The starting design was a 64-residue minibinder that laid two helices against a largely helical site on the SufBD protein from Eubacteriales.

Target sequence: MDVMMERLYDKDTSIAYQYLQELERISEENDSLYPFLERFYEMISNEKYVIRVRGFRLFCKQAKWDAQNQLDERMTSAMVILNDEKPTAVRQALKALEDVAKHKPVLANVMREHVRAIDYMQYKDSMQGLIKKDIDRLLAML

Starting binder: MIDYMSMSFKELVQSLSKLYREILKNGGKPSAYIKRELKRVDKALDRLERARSSSSSAAAEEEQ

Predicted starting complex, target first:
């Protein structure tokens, strides 16, 4: 099993979250994590929402480095997270898609379609306005 | 012999990237050499993680 992946699945959520943030910063600087793209994609279907979110965030961070369009092929399936039962997962996913919007203009139409389809009214009142703001912010980038 | 214990977190991740690229070239199977190097990187990452206190960060994911 991959040394890096073990740490992203760590039982101690504070360690795993710190590790996620460090990997995101590295992905902003270089392509070191791009070889793990398929692994990040696989995390998105995990039964635990925190793992799904960690995977999606790192997956989207690779958009800048994805010269072979491996991310493009997987994006529709990955965007299932936009319908997640956890509204905080939806918010983090919308934020993460901003990187895809910046680096993959060819995906703008499919992202717009999926983002507009989000039924944010299903979530509690305190989350609806926040998700609406996130949606509007992302759509303005598309 | 590479001195992983002196590396920063970023340098260790770059080392993992190189090792994983070699695994992919070998049909997804690590050689005996690659397995050894992965264990050494793992120990170096463990050392860095132990140096970092794991106090009170669990709630941070809930606020995003």
């Amino acid at each position: 099993m991959d040394v890096m992946m073990e740490r992203l699945y760590d039982k101690d959520t504070s360690i795993a979250y710190q590790y996620l943030q460090e990997l995101e910063r590295i992905s902003e600087e270089n392509d070191s994590l791009y070889p793990f793209l398929e692994r990040f994609y696989e995390m998105i279907s995990n039964e635990k929402y925190v793992i799904r979110v960690r995977g999606f965030r790192l997956f989207c961070k690779q958009a800048k480095w994805d010269a072979q369009n491996q991310l493009d092929e997987r994006m529709t399936s990955a965007m299932v997270i936009l319908n997640d039962e956890k509204p905080t997962a939806v918010r983090q996913a919308l934020k993460a898609l901003e990187d895809v919007a910046k680096h993959k203009p060819v995906l703008a139409n499919v992202m717009r379609e999926h983002v507009r389809a989000i039924d944010y009214m299903q979530y509690k009142d305190s989350m609806q306005g926040l998700i609406k703001k996130d949606i509007d912010r992302l759509l303005a980038m598309l | 012999m590479i001195d992983y214990m002196s590396m920063s977190f970023k340098e260790l991740v770059q080392s993992l990237s190189k090792l994983y690229r070699e695994i992919l070239k070998n049909g997804g199977k690590p050689s005996a050499y690659i397995k050894r190097e992965l264990k050494r990187v793992d120990k170096a990452l463990d050392r860095l993680e132990r140096a970092r206190s794991s106090s009170s960060s669990a709630a941070a994911e809930e606020e995003q």

On binder helix 1, F9 and V13 covered the target's L23 and I26, while K10 and R21 formed salt bridges with its E29 and D31. On helix 2, D42, D46 and E49 paired with target R7, and the far end rested on target Y17. All structures and binding effects here were inferred by computation, not observed. Each step mutated the parent sequence, meaning the best design up to that point.

## Step 1: K10R and L45Q

Consider K10R with L45Q, which worsened predicted binding. K10 had lain against target I26 and paired with E29, while L45 had leaned on target R7. The variant could not be placed reliably. Arginine kept the charge and glutamine added polarity, but their effects could not be separated.

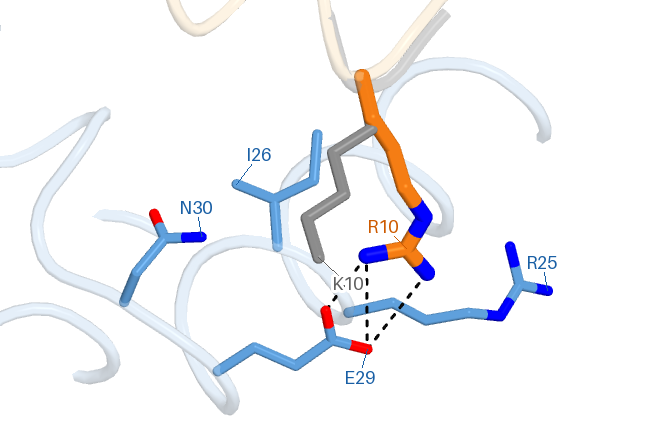
K10R near target R25, I26, E29 and N30, with the old side chain gray, the new one orange and target residues blue. Here and below, any dashes link polar atoms that lie close in one sampled model; the description keeps to bonds found in a majority of the models.

## Step 2: L45M

Next came L45M alone, and modelled binding worsened. No dependable pose remained to replace leucine's contact with target R7. Methionine is also hydrophobic, so leucine's compact, branched shape may have mattered.

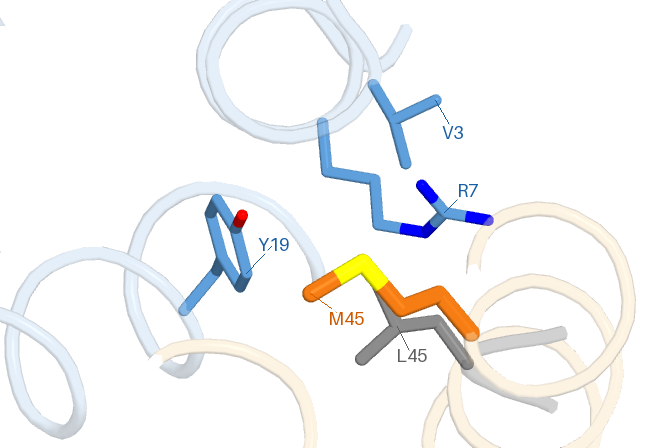
L45M beside target V3, R7 and Y19.

## Step 3: S17G

Versus the parent sequence, S17G was predicted to bind far better. Serine, on helix 1, had hydrogen-bonded to the backbone of target S32, whereas glycine only grazed S32, P35 and F36.

Elsewhere, binder Y20 gained a hydrogen bond to target D2 and packing against R39, and binder L24 took over from it on target P35. Binder L16 left target V3, and binder D42 lost its backbone hydrogen bond to target R7. Removing the side chain probably let the helix settle more favorably, outweighing both the lost bonds and glycine's usual cost in a helix. S17G was carried forward.

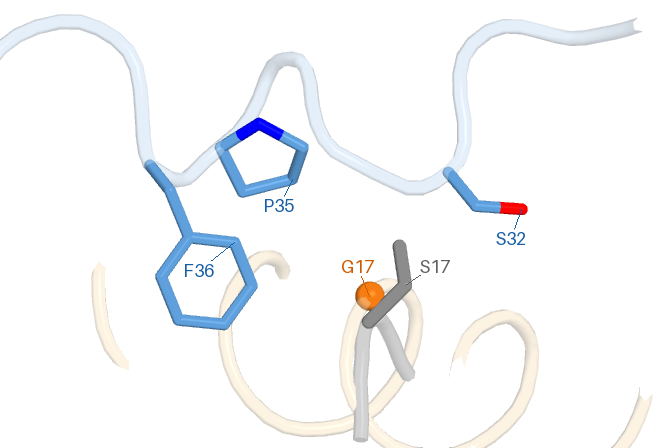
S17G facing target S32, P35 and F36.

## Step 4: E61T

Take E61T, which left predicted binding about the same. Glutamate had rested on target Y17 at the end of helix 2, and the shorter threonine scarcely reached it. That contact seemed to contribute little, and the parent kept E61.

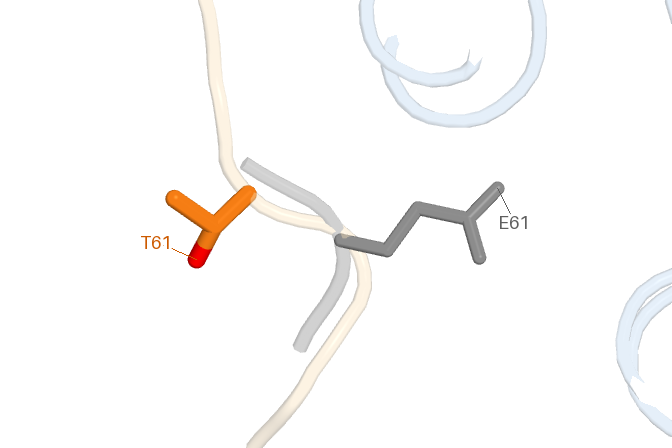
E61T, with the old binder overlaid on the new pose and no target residue close enough to draw.

## Step 5: F9N, R21N and E62L

With F9N, R21N and E62L, computed binding became far worse, and no convincing pose emerged. F9 had nestled among target Y19, E22, L23 and I26, R21 had paired with target D31, and E62 had only brushed target Y17. Small, polar asparagine could plausibly replace neither the ring nor the charge, though no mutation was isolated.

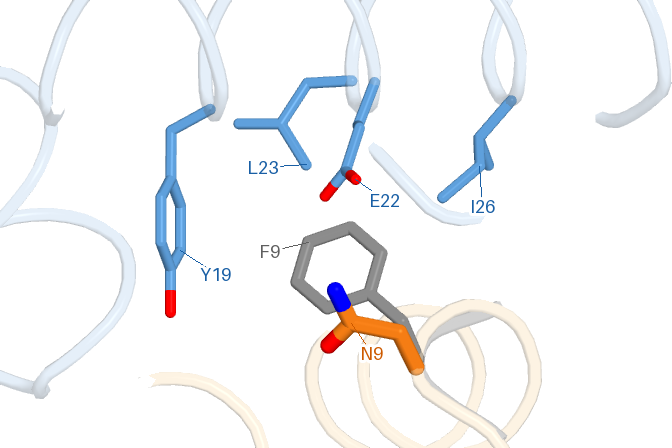
F9N overlaid on the earlier pose, with target Y19, E22, L23 and I26.

## Step 6: Y20W

Compared with the parent, Y20W was expected to bind about equally well. Like tyrosine, tryptophan hydrogen-bonded to target D2 and lay against F36 and R39. Both offer an aromatic face and a hydrogen-bond donor, which may explain the tolerance. Y20 stayed.

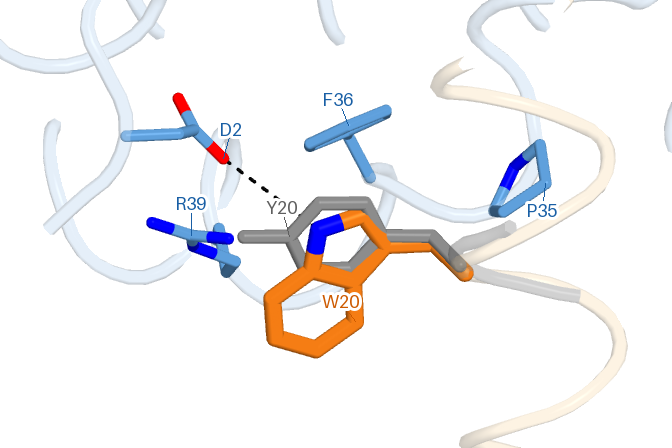
Y20W among target D2, P35, F36 and R39.

## Step 7: F9V, E61P and E62Q

Consider F9V, E61P and E62Q, which made predicted binding far worse. The binder adopted a different pose, with V9 on target I15 and Q18 instead of the patch around L23 and I26. Positions 61 and 62 lost their hold on target Y17. Valine was probably too small to replace the ring, although proline may also have disturbed the end of helix 2.

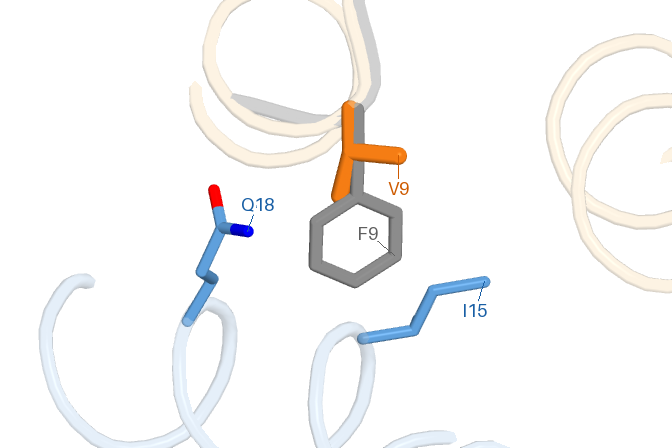
F9V near target I15 and Q18, with the old binder overlaid on the new pose.

## Step 8: V13S and A59N

For V13S with A59N, the modelled result was far worse binding, without a trustworthy pose. V13 had sat against target L23, I26 and L33, and A59 against target Y17. A hydroxyl among three aliphatic side chains would be a poor fit, making V13S the likelier, but unproven, cause.

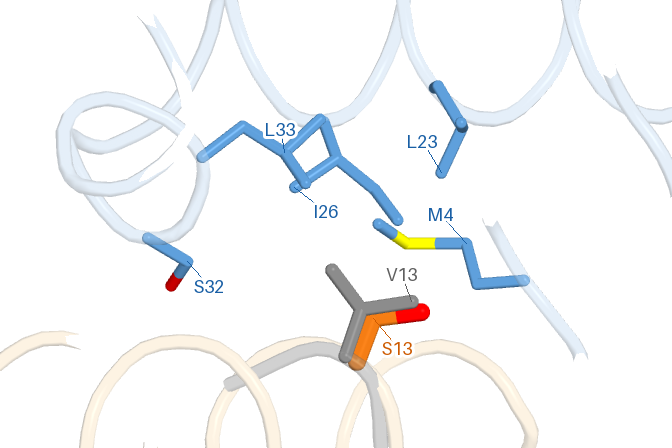
V13S overlaid on the earlier pose, with target M4, L23, I26, S32 and L33.

## Step 9: K10R, Q14P and E63I

Against the parent, K10R, Q14P and E63I were predicted to bind far worse, and the placement became uncertain. K10 had engaged target I26 and E29, Q14 had skimmed target N30 and S32, and E63 had made no lasting contact. Proline lacks the backbone NH a helix needs and may have distorted helix 1, though K10R had also appeared in an earlier setback.

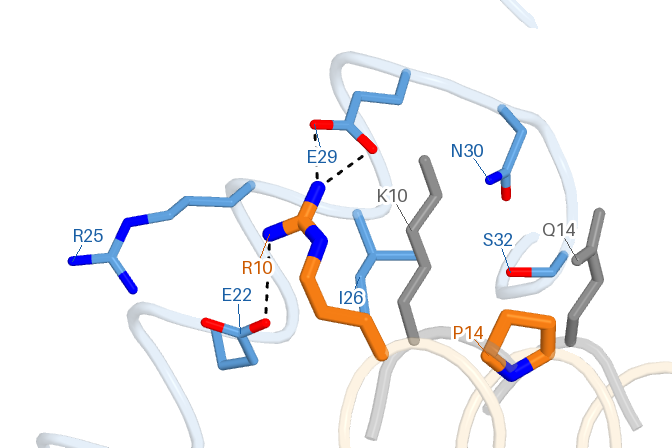
K10R and Q14P near target I26, E29, N30 and S32.

## Step 10: L16M, E61K and E63D

Take L16M, E61K and E63D, which worsened computed binding. Methionine kept leucine's contacts with target M4 and F36, K61 let go of target Y17, and position 63 remained unengaged. Binder D42 also lost its packing on target D2 and its hydrogen bond to the V3 backbone. That loosening may have mattered, but could not be traced to one mutation.

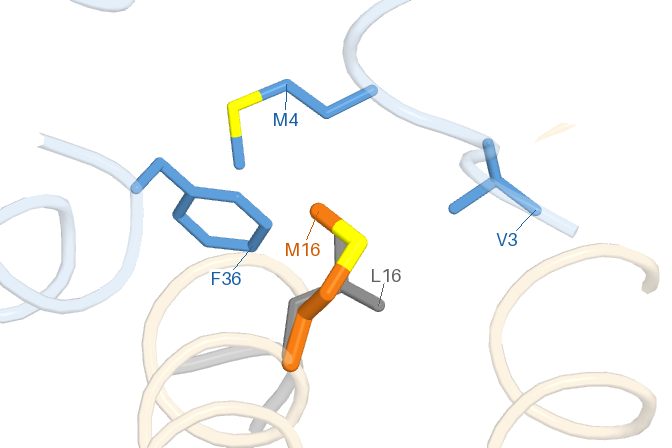
L16M beside target V3, M4 and F36.

## Step 11: V13Y, L16E and Y20E

When V13Y, L16E and Y20E came together, predicted binding was far worse and no reliable pose was found. The original residues had covered a hydrophobic strip including target L23, I26, M4 and F36. Tyrosine may have crowded valine's space, while the glutamates brought negative charge to that strip and close to target D2.

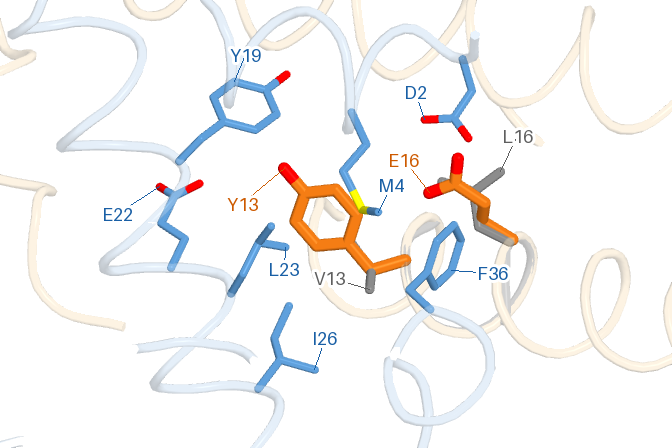
V13Y and L16E overlaid on the earlier pose, with target D2, M4, L23, I26 and F36.

## Step 12: V13Y, Q14T and R52Y

Relative to the parent, V13Y, Q14T and R52Y were also expected to bind far worse, with no settled pose. V13's space by target L23, I26 and L33 again had to take a large ring. Q14 had offered little contact to lose, but tyrosine could not reproduce R52's salt bridge to target E22, so crowding and lost charge were both plausible causes.

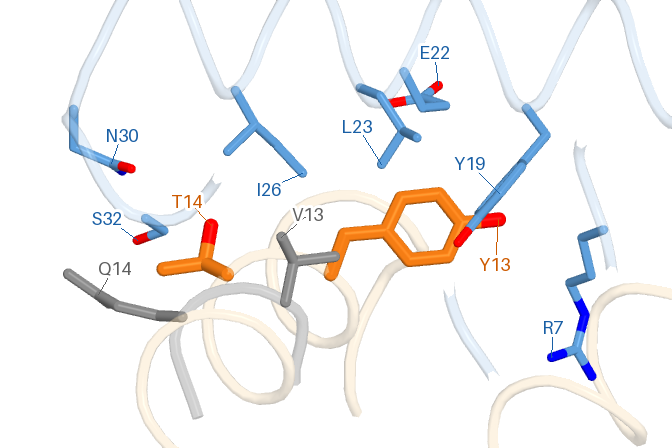
V13Y and Q14T near target L23, I26, N30 and S32.

## Step 13: R21L and A59W

Consider R21L with A59W, which left modelled binding far worse and the pose unresolved. Leucine gave up the charge that had paired with target D31, and tryptophan added considerable bulk where alanine had met target Y17. Either could have been responsible.

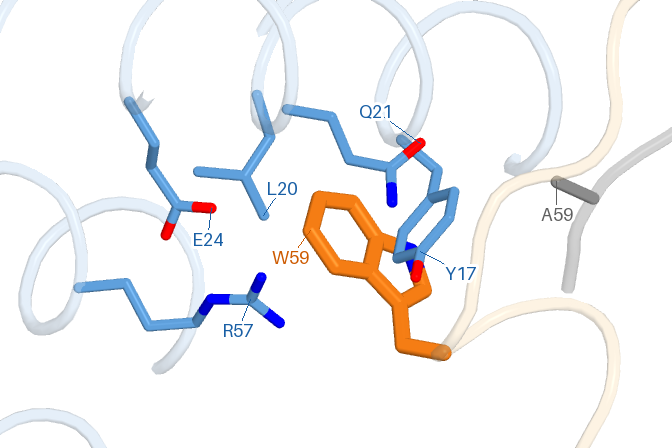
A59W overlaid on the earlier pose, with target Y17, L20, Q21, E24 and R57.

## Step 14: F9H and E62L

For F9H with E62L, the prediction was far worse binding, again without a credible pose. E62 had hardly touched target Y17, so suspicion fell mainly on histidine, whose smaller, more polar ring seemed ill suited to F9's place against target L23 and I26.

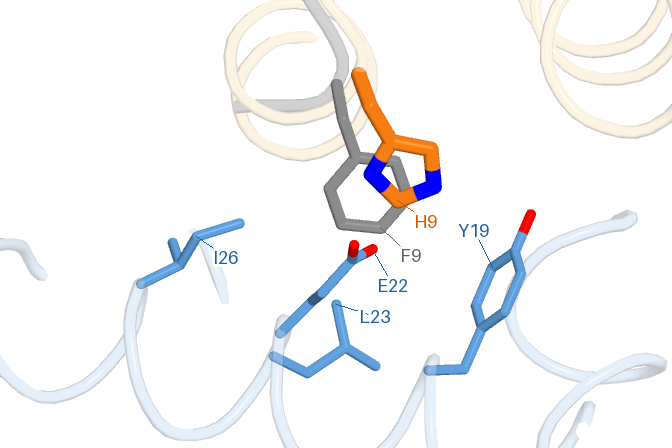
F9H overlaid on the earlier pose, with target Y19, E22, L23 and I26.

## Step 15: Q14M, L16Y and E62K

Versus the parent, Q14M, L16Y and E62K were predicted to bind better. M14 settled against target S32, which glutamine had only skimmed. Y16 kept target M4 and F36 and also reached D2, while K62 made no persistent contact.

Helix 2 gained packing too, with L45 on target M4, D46 on target V3 and E49 on target Y19. A more completely filled interface was the likely benefit, though the credit belonged to the set. All three were carried forward.

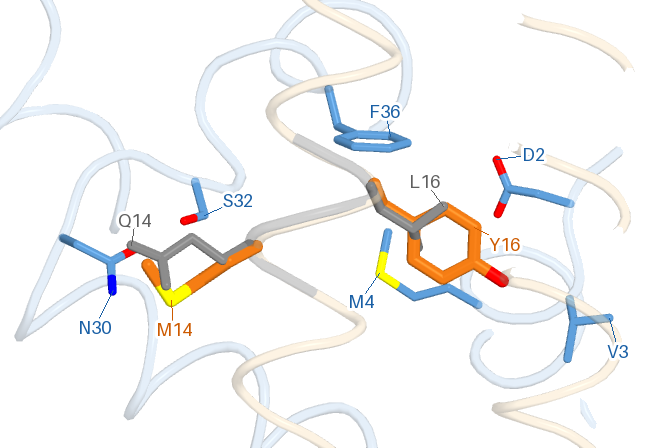
L16Y and Q14M near target D2, M4, S32 and F36.

## Step 16: F9H and E61Q

Take F9H with E61Q, which made computed binding far worse. Histidine hydrogen-bonded to target Y19 and E22 but lost phenylalanine's contact with L23 and I26. Position 61 moved from target Y17 to S14, and binder L45 came off target M4. The new polar bonds apparently could not repay the lost hydrophobic packing, consistent with every other variant that replaced F9.

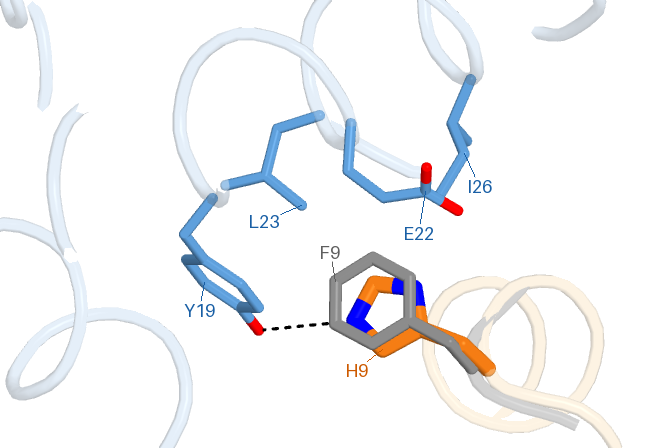
F9H among target Y19, E22, L23 and I26.

## Step 17: S8N and D46L

With S8N and D46L, predicted binding improved. Position 8, in a loop, had no stable target contact before or after. L46 kept aspartate's contact with target V3 but gave up the salt bridge to R7, which still paired with binder E49. Leucine probably suited valine better and favored the helix, although S8N could have contributed. Both were carried forward.

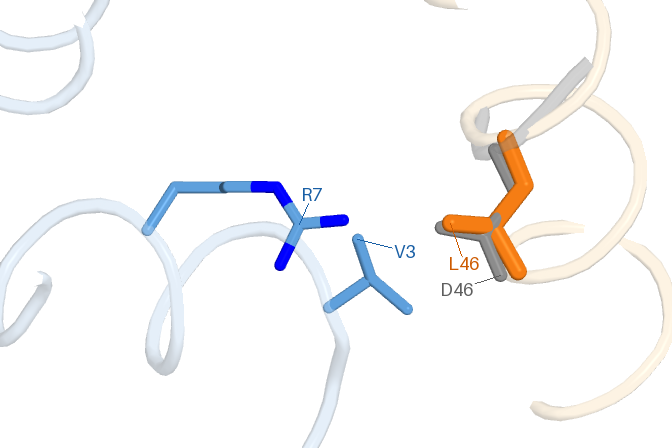
D46L beside target V3 and R7.

## Step 18: R21Q and L46F

Compared with the parent, R21Q with L46F was expected to bind far worse. Glutamine stayed on target P35 but lost both the salt bridge and the backbone hydrogen bond to D31. Phenylalanine only grazed target V3 and R7. The pose shifted, moving binder Y20 off target D2 and R39 and onto P35. Losing the charged anchor fit the other R21 variants, but the bulkier F46 may have shared the blame.

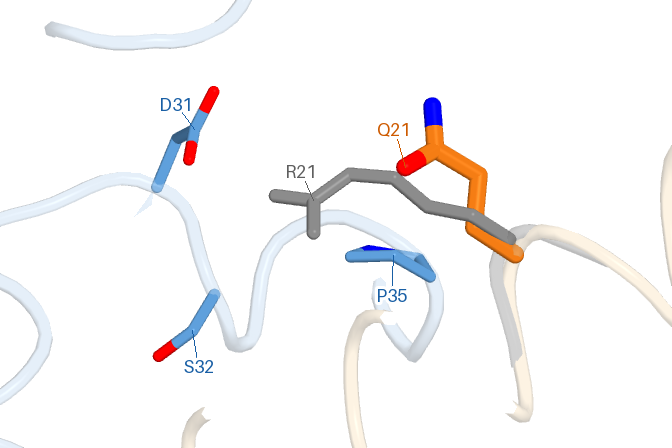
R21Q near target D31, S32 and P35.

## What the target wants

The best design came from step 17 and carried S8N, Q14M, L16Y, S17G, D46L and E62K. It had a confidently modelled interface and was predicted to bind far better than the start.

Final binder: MIDYMSMNFKELVMSYGKLYREILKNGGKPSAYIKRELKRVDKALLRLERARSSSSSAAAEKEQ

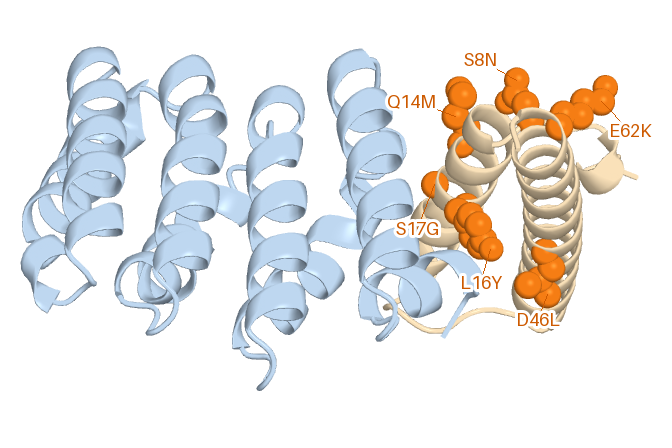
The final complex, with the target pale blue, the binder pale orange and side chains that differ from the start as orange spheres.

The predictions favored a hydrophobic core on binder helix 1, with phenylalanine at 9 and compact valine at 13 against target L23 and I26. They favored glycine at 17, the only gain isolated to one mutation, and an aromatic hydrogen-bond donor at 20 facing target D2, F36 and R39. M14, Y16 and L24 extended that surface, while leucines at 45 and 46 on helix 2 covered the region around target V3.

Around this core, the preferred design kept salt bridges from binder K10, R21, E49 and R52 to target E29, D31, R7 and E22, respectively. Changes to avoid, mostly judged from combined mutations, were smaller or polar residues at 9, polar or bulky ones at 13, acids at 16 and 20, proline within helix 1, loss of the charge at 21, and replacement of L45.